Client: A tryptophan sits on a helix at this site, close to an exposed strand. The target is the crossover junction endodeoxyribonuclease RuvC from Verrucomicrobiota, with this sequence: MSKSSRKMWARHLAGQSTGPKSADPRARLSKTPYEGRILGIDPSLRGSGFAILECRGRSHKVLHSETLKLKPKVSSIECLGRIHQSVAHLVDLWKPRHVSCEETIYVQNFKTAQIMGSARGAALSAAALREVPVFEYAPLRVKQAVVGFGRASKEQVASTLAQMLSLPEVLPFDQSDALGLALCHALTWQPD

The starting design is an 85-residue minibinder: MSKLEKALEKAKKIFDKNPKKQVNLKLYAKKDEEGKLKSLIMEVSDDEDEEDGGYDDIEIIATFISKEQLKKGKKSIEEIIKEFE

The predicted pose of the binder on its target:
């Protein structure tokens, strides 16, 4: 399809190449290219997504992506154990420099908040035990970093990730969400 | 040849025929009435469509986008398998 659409998208991601340093928010995002591996985590009690992104200069490669699906027969407590175990495994094997996880926000439903917090806690405690720093990103921030605007649909984010990372097809949404968190971190984080 | 080795060989053949395919390695485990893991099934698919693992209790789906990624990810799959056995 349109070359101009791809150029605009690519230029937006690299838009830090223009103008005075202090005027372009994107200049801060690309000032020091991220080096190393990032584990992206999209925690969910029964459908967690994980992705390992390797960053070398401006090159980004997906090394691994997976989904953990847990059916209702699996108790909530066991779900937490499986989530923790998956993260522990991925950290031990892939040795990420950082973890990127979705930021939690206020929710009115008390049970939903407890479940979201429990799954997230199970995942992040595995990283904490391995002393891997964890960073959090709101969905709006991930969309802005990947697509360039905050009102992007999940489909737009997933398609953009596949295009940027030269994936043959769009990844399953849980994996795509985790990958988006990893890429967002790669594009926005700056060392002290 | 182990189940994993057969699965990896099947995935490799899919990539040989069409390097642009994505390949899912799906690991399914089912609990018995006492809650103990009893079976581990491996399937290789080049369709990303949802399927059904509806009869299985635990499903891990690892997605590979190339033969290079498959080669690098073998050890990750081996470790996952150990957790079910």
């Amino acid at each position: 399809m349109s070359k101009s659409s791809r150029k605009m998208w690519a230029r937006h991601l690299a838009g830090q190449s223009t103008g005075p340093k202090s005027a372009d928010p994107r200049a801060r995002l690309s000032k020091t290219p991220y080096e190393g591996r990032i584990l992206g985590i999209d925690p969910s009690l029964r459908g967690s997504g994980f992705a390992i992104l390797e960053c070398r200069g401006r090159s980004h490669k997906v090394l691994h992506s997976e989904t953990l699906k847990l059916k209702p027969k699996v108790s909530s407590i066991e779900c937490l154990g499986r989530i923790h175990q998956s993260v522990a495994h991925l950290v031990d094997l892939w040795k990420p420099r950082h973890v990127s996880c979705e930021e939690t926000i206020y929710v009115q439903n008390f049970k939903t908040a407890q479940i979201m917090g429990s799954a997230r806690g199970a995942a992040l405690s595995a990283a904490a035990l391995r002393e891997v720093p964890v960073f959090e990103y709101a969905p709006l921030r991930v969309k802005q970093a990947v697509v360039g605007f905050g009102r992007a649909s999940k489909e737009q984010v997933a398609s953009t990730l596949a295009q940027m990372l030269s994936l043959p097809e769009v990844l399953p949404f849980d994996q795509s969400d985790a990958l988006g968190l990893a890429l967002c971190h790669a594009l926005t984080w700056q060392p002290d | 040849m182990s189940k994993l080795e057969k699965a990896l060989e099947k995935a490799k053949k899919i990539f040989d025929k069409n390097p642009k395919k994505q390949v899912n390695l799906k690991l399914y485990a089912k609990k018995d009435e006492e809650g103990k893991l009893k079976s581990l099934i491996m399937e290789v698919s080049d369709d990303e469509d949802e399927e059904d693992g509806g009869y299985d209790d635990i499903e891990i789906i690892a997605t590979f986008i190339s033969k290079e990624q498959l080669k690098k990810g073998k050890k990750s799959i081996e470790e996952i398998i150990k957790e079910f056995e």

How are the candidates judged?

Consultant: Each is compared with the template, meaning the best design so far. All structures and outcomes come from computation, with nothing measured by experiment.

Client: Binder Ile61, in strand 3, pairs its backbone with target Thr67, hydrogen bonds to Gln175 and rests against Lys69. Does Ile61 to Thr leave binding unchanged?

Consultant: No, predicted binding goes up, and this becomes the template. Thr61 keeps both backbone bonds but leaves Lys69, while binder Gln22 gains a backbone bond to target Glu169. Threonine probably retains the branched shape that suits a strand while being more comfortable among polar neighbours.

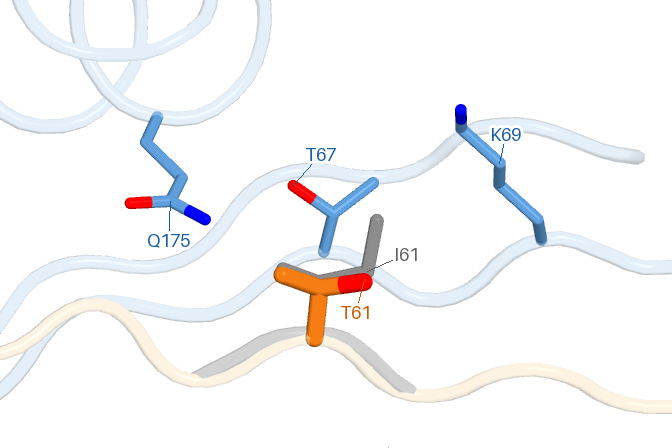
Ile61 to Thr, with the old side chain gray, the new one orange, and target Thr67, Lys69 and Gln175 blue. In every panel, a dashed line is a polar contact in that particular model; a bond that most other predictions lack is treated as absent in the text.

Client: In the same strand, Glu59 pairs with the backbone of target Lys69 and lies against that residue. Could Glu59 to Tyr boost affinity?

Consultant: No, it is predicted to reduce binding sharply, and the binder has no dependable placement. An acid may suit the neighbouring lysine much better than a bulky ring does.

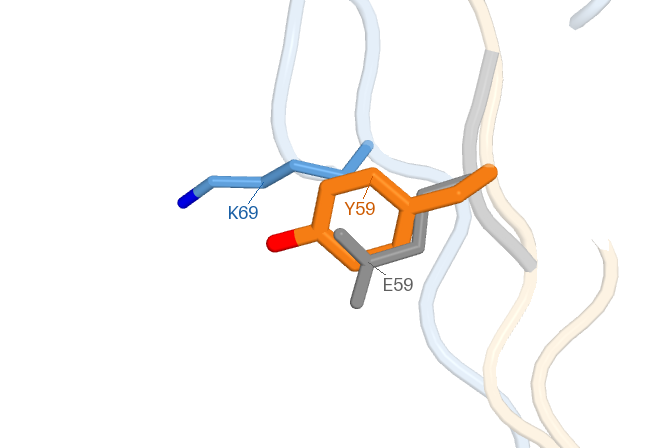
Glu59 to Tyr, beside target Lys69.

Client: Binder Ile58, also in strand 3, nestles against target Leu70 and Arg82. After Ile58 to Asp, does the binder attach better?

Consultant: No, it is expected to attach far less well, and no reliable complex emerges. A short, charged side chain presumably cannot replace isoleucine's nonpolar contact with the leucine.

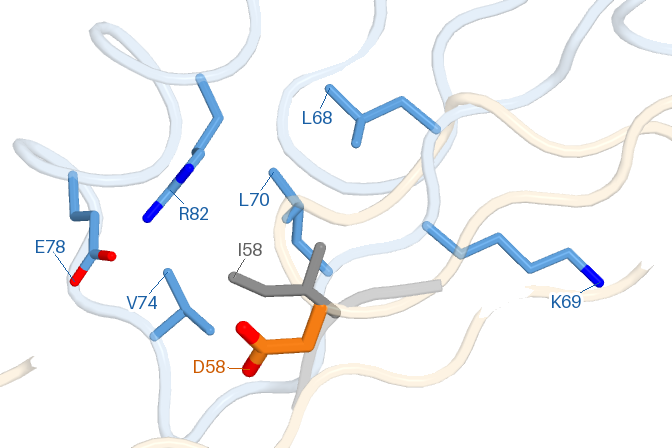
Ile58 to Asp, with target Leu68, Leu70, Val74, Glu78 and Arg82.

Client: Glu50 lies in a binder loop and makes no lasting contact with the target. Does Glu50 to Val leave binding unchanged?

Consultant: Yes, essentially unchanged in the prediction, so the template keeps Glu50. Valine makes no lasting contact either, which probably explains it. An added backbone bond from binder Thr63 to target Ser65 brings no evident benefit.

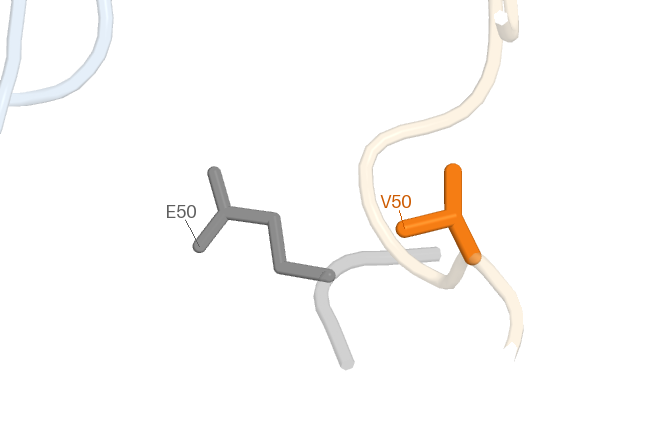
Glu50 to Val, with no target residue near enough to draw.

Client: Back at binder Ile58, against target Leu70 and Arg82, could Ile58 to Glu strengthen binding?

Consultant: No, computed binding falls steeply, leaving the binder's position uncertain. Glutamate reaches farther than aspartate, yet both fare badly despite the nearby arginine. That suggests nonpolar packing matters more here than a possible charge pair.

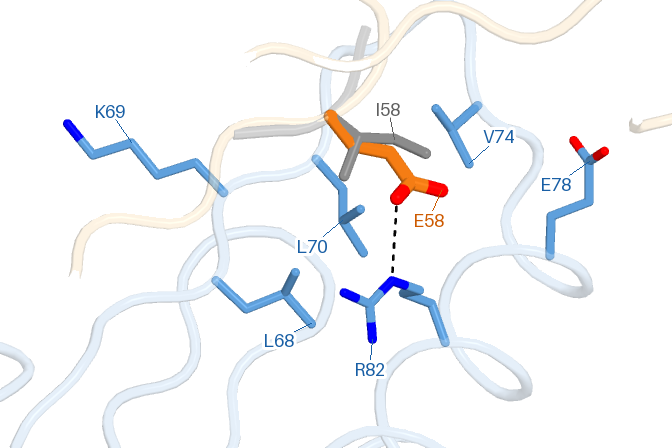
Ile58 to Glu, with target Leu68, Leu70, Val74, Glu78 and Arg82.

Client: Binder Thr61 bonds through its backbone to target Thr67 and Gln175. Is attachment better after Thr61 to Asn?

Consultant: No, predicted attachment is much poorer, with no trustworthy arrangement to inspect. Isoleucine and threonine both branch at the first side-chain carbon, which favors an extended strand. Asparagine lacks that branch, so shape seems to count for more than polarity.

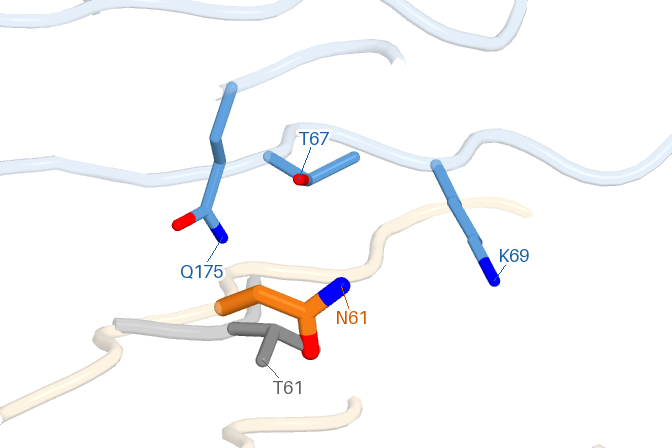
Thr61 to Asn, near target Thr67, Lys69 and Gln175.

Client: Binder Tyr55, in a loop, grazes target Lys71, and Glu68, in binder helix 2, forms a salt bridge with target Lys61. Do Tyr55 to Phe and Glu68 to Met together leave binding unchanged?

Consultant: No, modelled binding goes down a long way, and the binder cannot be placed with confidence. Removing the salt bridge is a plausible cause, but the missing tyrosine hydroxyl could also contribute.

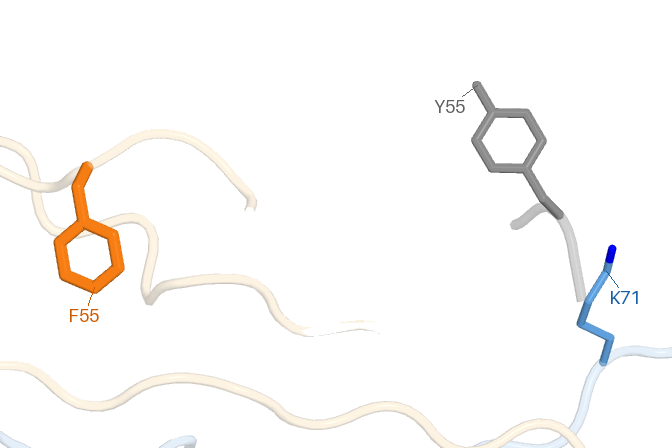
Tyr55 to Phe, beside target Lys71.

Client: Binder Lys31, in strand 1, forms a salt bridge with target Glu78, while binder Lys72, in helix 2, sits near target Lys61. Could Lys31 to Met with Lys72 to Leu boost affinity?

Consultant: Yes, the pair is predicted to boost it, and both enter the template. Met31 brushes target Arg82, and Leu72 lightly meets target Leu63 and Trp94. Binder Glu50 gains a salt bridge to target Lys69, and binder Phe84 settles against Arg82. Relief of repulsion between the lysines may help, though neither substitution can be credited alone.

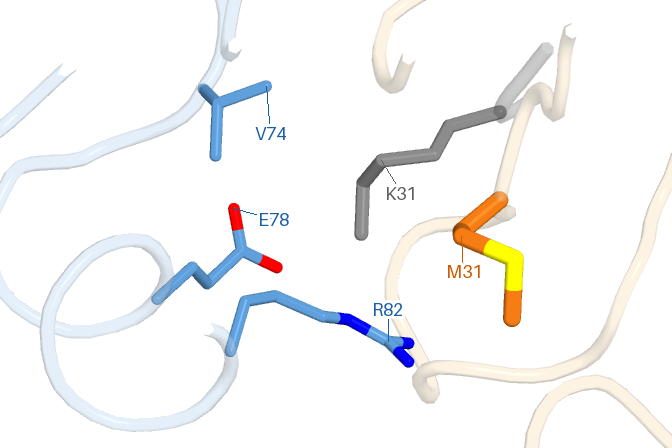
Lys31 to Met, with target Val74, Glu78 and Arg82.

Client: Ser76, in binder helix 2, hydrogen bonds with target His89. Does the binder hold on better after Ser76 to Ile?

Consultant: Yes, it is expected to hold better, and Ile76 is carried forward. It trades the His89 bonds for packing against target Trp94, while binder Glu79 and Glu83 gain backbone bonds to target His89 and Arg82, respectively. The broad tryptophan ring probably prefers a larger, nonpolar partner.

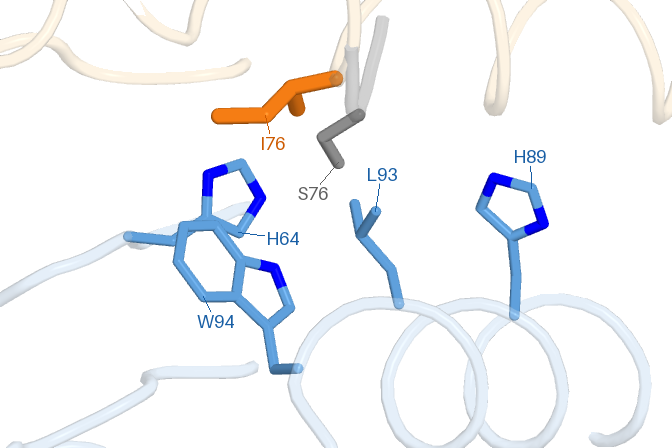
Ser76 to Ile, with target His64, His89, Leu93 and Trp94.

Client: On that helix, Gln69 hydrogen bonds to the backbone of target Val62 and Leu63, and the backbone of Ile80 bonds to target His89. Do Gln69 to Met and Ile80 to Leu leave binding as it is?

Consultant: No, predicted binding goes down. Met69 lies against target Leu63 and His64, and Leu80 just reaches target Glu66. Backbone bonds from binder Gln22 to Glu169 and binder Glu79 to His89 disappear. Methionine cannot reproduce glutamine's hydrogen bonds, which may matter, but the leucine could share responsibility.

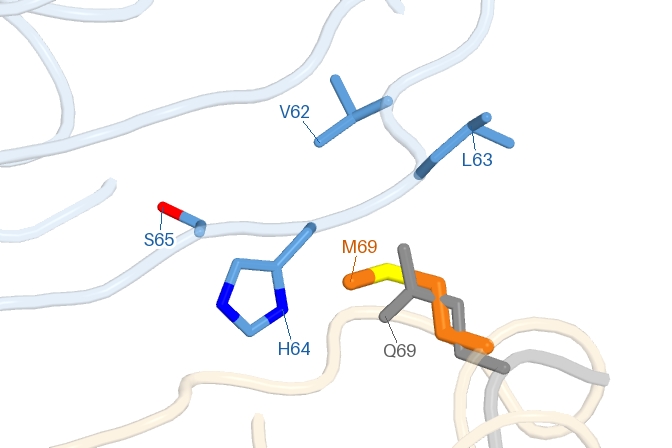
Gln69 to Met, with target Val62, Leu63, His64 and Ser65.

Client: Taking binder Ile80 alone, with its backbone bond to target His89, could Ile80 to Lys improve binding?

Consultant: No, computed binding stays about level, and Ile80 remains. Lys80 forms a salt bridge with target Glu66, and binder Glu83 gains a hydrogen bond to His89, but binder Ile60 loses its contact with Glu66. The gains and losses may cancel.

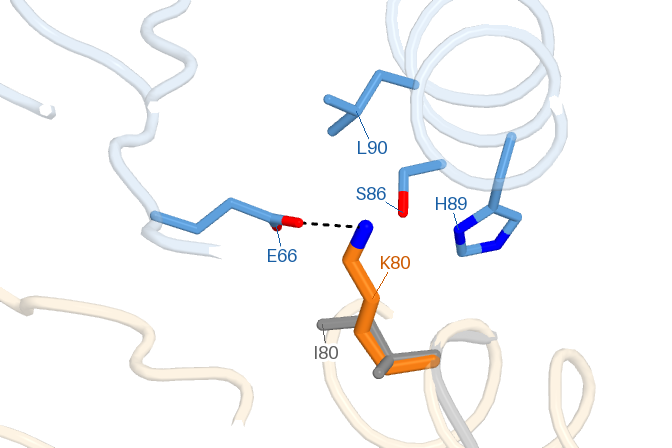
Ile80 to Lys, with target Glu66, Ser86, His89 and Leu90.

Client: Binder Met31 only skims target Glu78 and Arg82. Does the binder attach better after Met31 to His?

Consultant: No, predicted attachment is about as before, so Met31 stays. Histidine hydrogen bonds to Arg82, but such a bond may do little more than replace one with water.

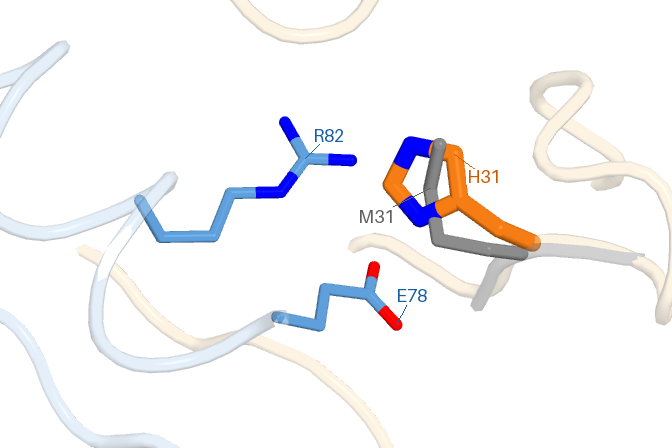
Met31 to His, near target Glu78 and Arg82.

Client: Binder Gln69 bonds to the backbone of target Val62 and Leu63. Along the same helix, Glu79 bonds to target His89 and leans on it and Leu93. Do Gln69 to Tyr and Glu79 to Asp leave binding unchanged?

Consultant: No, modelled binding drops greatly. Tyr69 keeps the Val62 bond but merely rests against Leu63, and Asp79 hardly reaches His89 and Leu93. A new salt bridge from binder Asp57 to target Lys73 does not compensate. The lost bonds, the shorter side chain at 79, or both could be responsible.

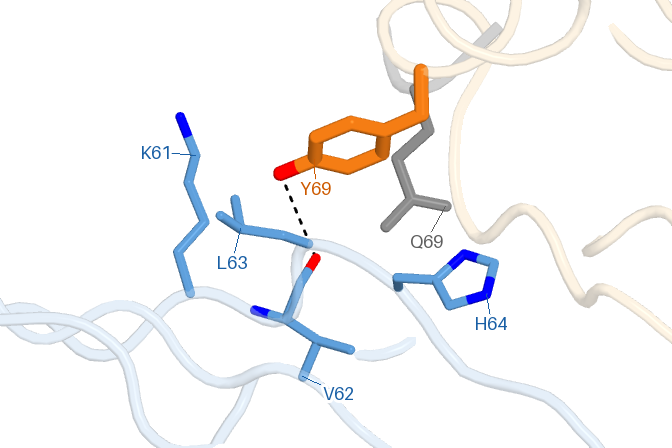
Gln69 to Tyr, with target Lys61, Val62, Leu63 and His64.

Client: Binder Ala62, in strand 3, makes only glancing contact with target His64 and Ser65. Could Ala62 to Val boost affinity?

Consultant: Yes, predicted affinity rises, and valine joins the template. It fits against His64, although binder Glu79 loses its backbone bond to target His89. Valine probably fills spare room while its branching steadies the strand.

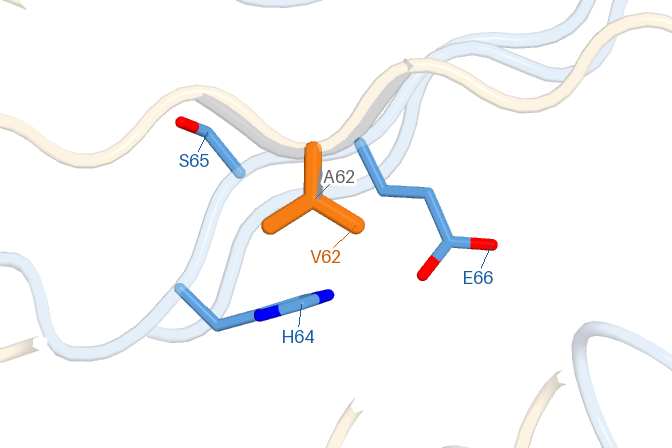
Ala62 to Val, with target His64, Ser65 and Glu66.

Client: Binder loop residue Asp57 pairs backbones with target Lys71, and binder Ile80 now rests on target His89. Is attachment better after Asp57 to Leu with Ile80 to Thr?

Consultant: No, it is computed to be much the same, and neither is kept. Leu57 retains the pairing and adds packing against Lys71. Thr80 scarcely meets His89, and binder Glu83 loses its backbone bond to target Arg82. One substitution may offset the other.

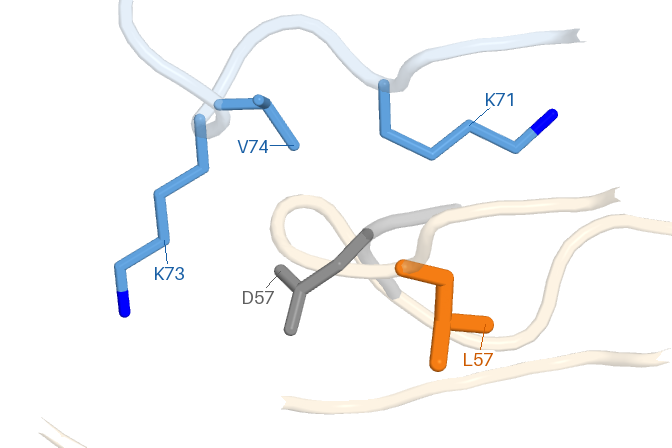
Asp57 to Leu, with target Lys71, Lys73 and Val74.

Client: Binder Val62 sits against target His64. Does Val62 to Asn leave binding unchanged?

Consultant: No, predicted binding falls heavily, with no convincing bound arrangement. Asparagine is more polar than alanine or valine and is a poor strand former, so it may disturb both packing and backbone pairing.

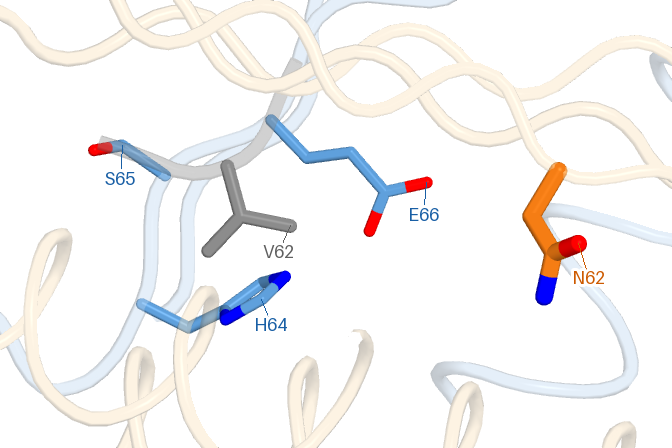
Val62 to Asn, with target His64, Ser65 and Glu66.

Client: Binder Ile60, in strand 3, contacts target Glu66 and Leu68, and binder Phe84, in helix 2, lies against target Arg82. Could Ile60 to Asn with Phe84 to Gln strengthen binding?

Consultant: No, the pair is expected to weaken it greatly, and the binder's placement is unresolved. Two nonpolar side chains become amides, which plausibly costs packing, though their separate effects are unknown.

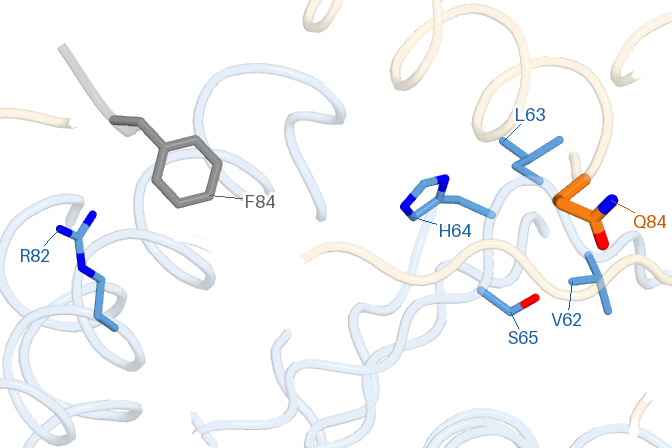
Phe84 to Gln, in a view including target Val62, Leu63, His64, Ser65 and Arg82.

Client: Which design comes out best overall?

Consultant: The one carrying Lys31 to Met, Ile61 to Thr, Ala62 to Val, Lys72 to Leu and Ser76 to Ile. It is predicted to bind far better than the start, with a confidently modelled interface. Its sequence is: MSKLEKALEKAKKIFDKNPKKQVNLKLYAKMDEEGKLKSLIMEVSDDEDEEDGGYDDIEITVTFISKEQLKLGKKIIEEIIKEFE

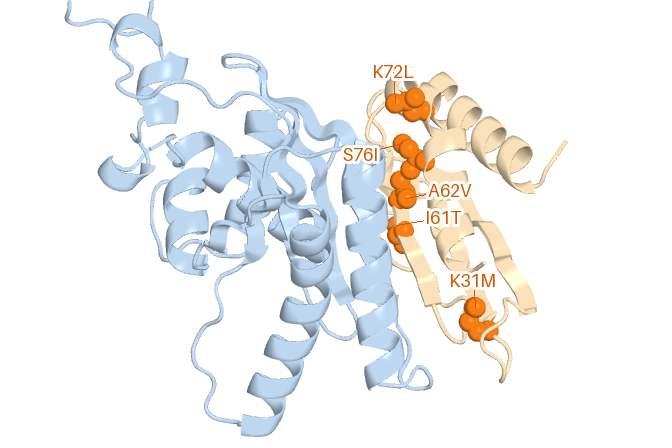
The whole final complex, with the target pale blue, the binder pale orange and side chains that differ from the start as orange spheres.

Client: What does this target want from a binder?

Consultant: The predictions favor a strand that pairs with the target's backbone, through binder positions 57, 59, 61 and 63 opposite target Lys71, Lys69, Thr67 and Ser65. Along it they prefer nonpolar isoleucine at 58, glutamate over tyrosine at 59, and small branched residues at 61 and 62, namely threonine and valine. Acids at 58 and asparagine at 61 or 62 are best avoided.

On binder helix 2, they favor a nonpolar side chain at 76 against target Trp94. Paired substitutions give less certain support to leucine at 72 and to keeping Glu68, Gln69, Glu79 and Phe84, along with Ile60 in the strand. Binder positions 31, 50 and 80 look more tolerant, and an added salt bridge or hydrogen bond there need not improve predicted binding.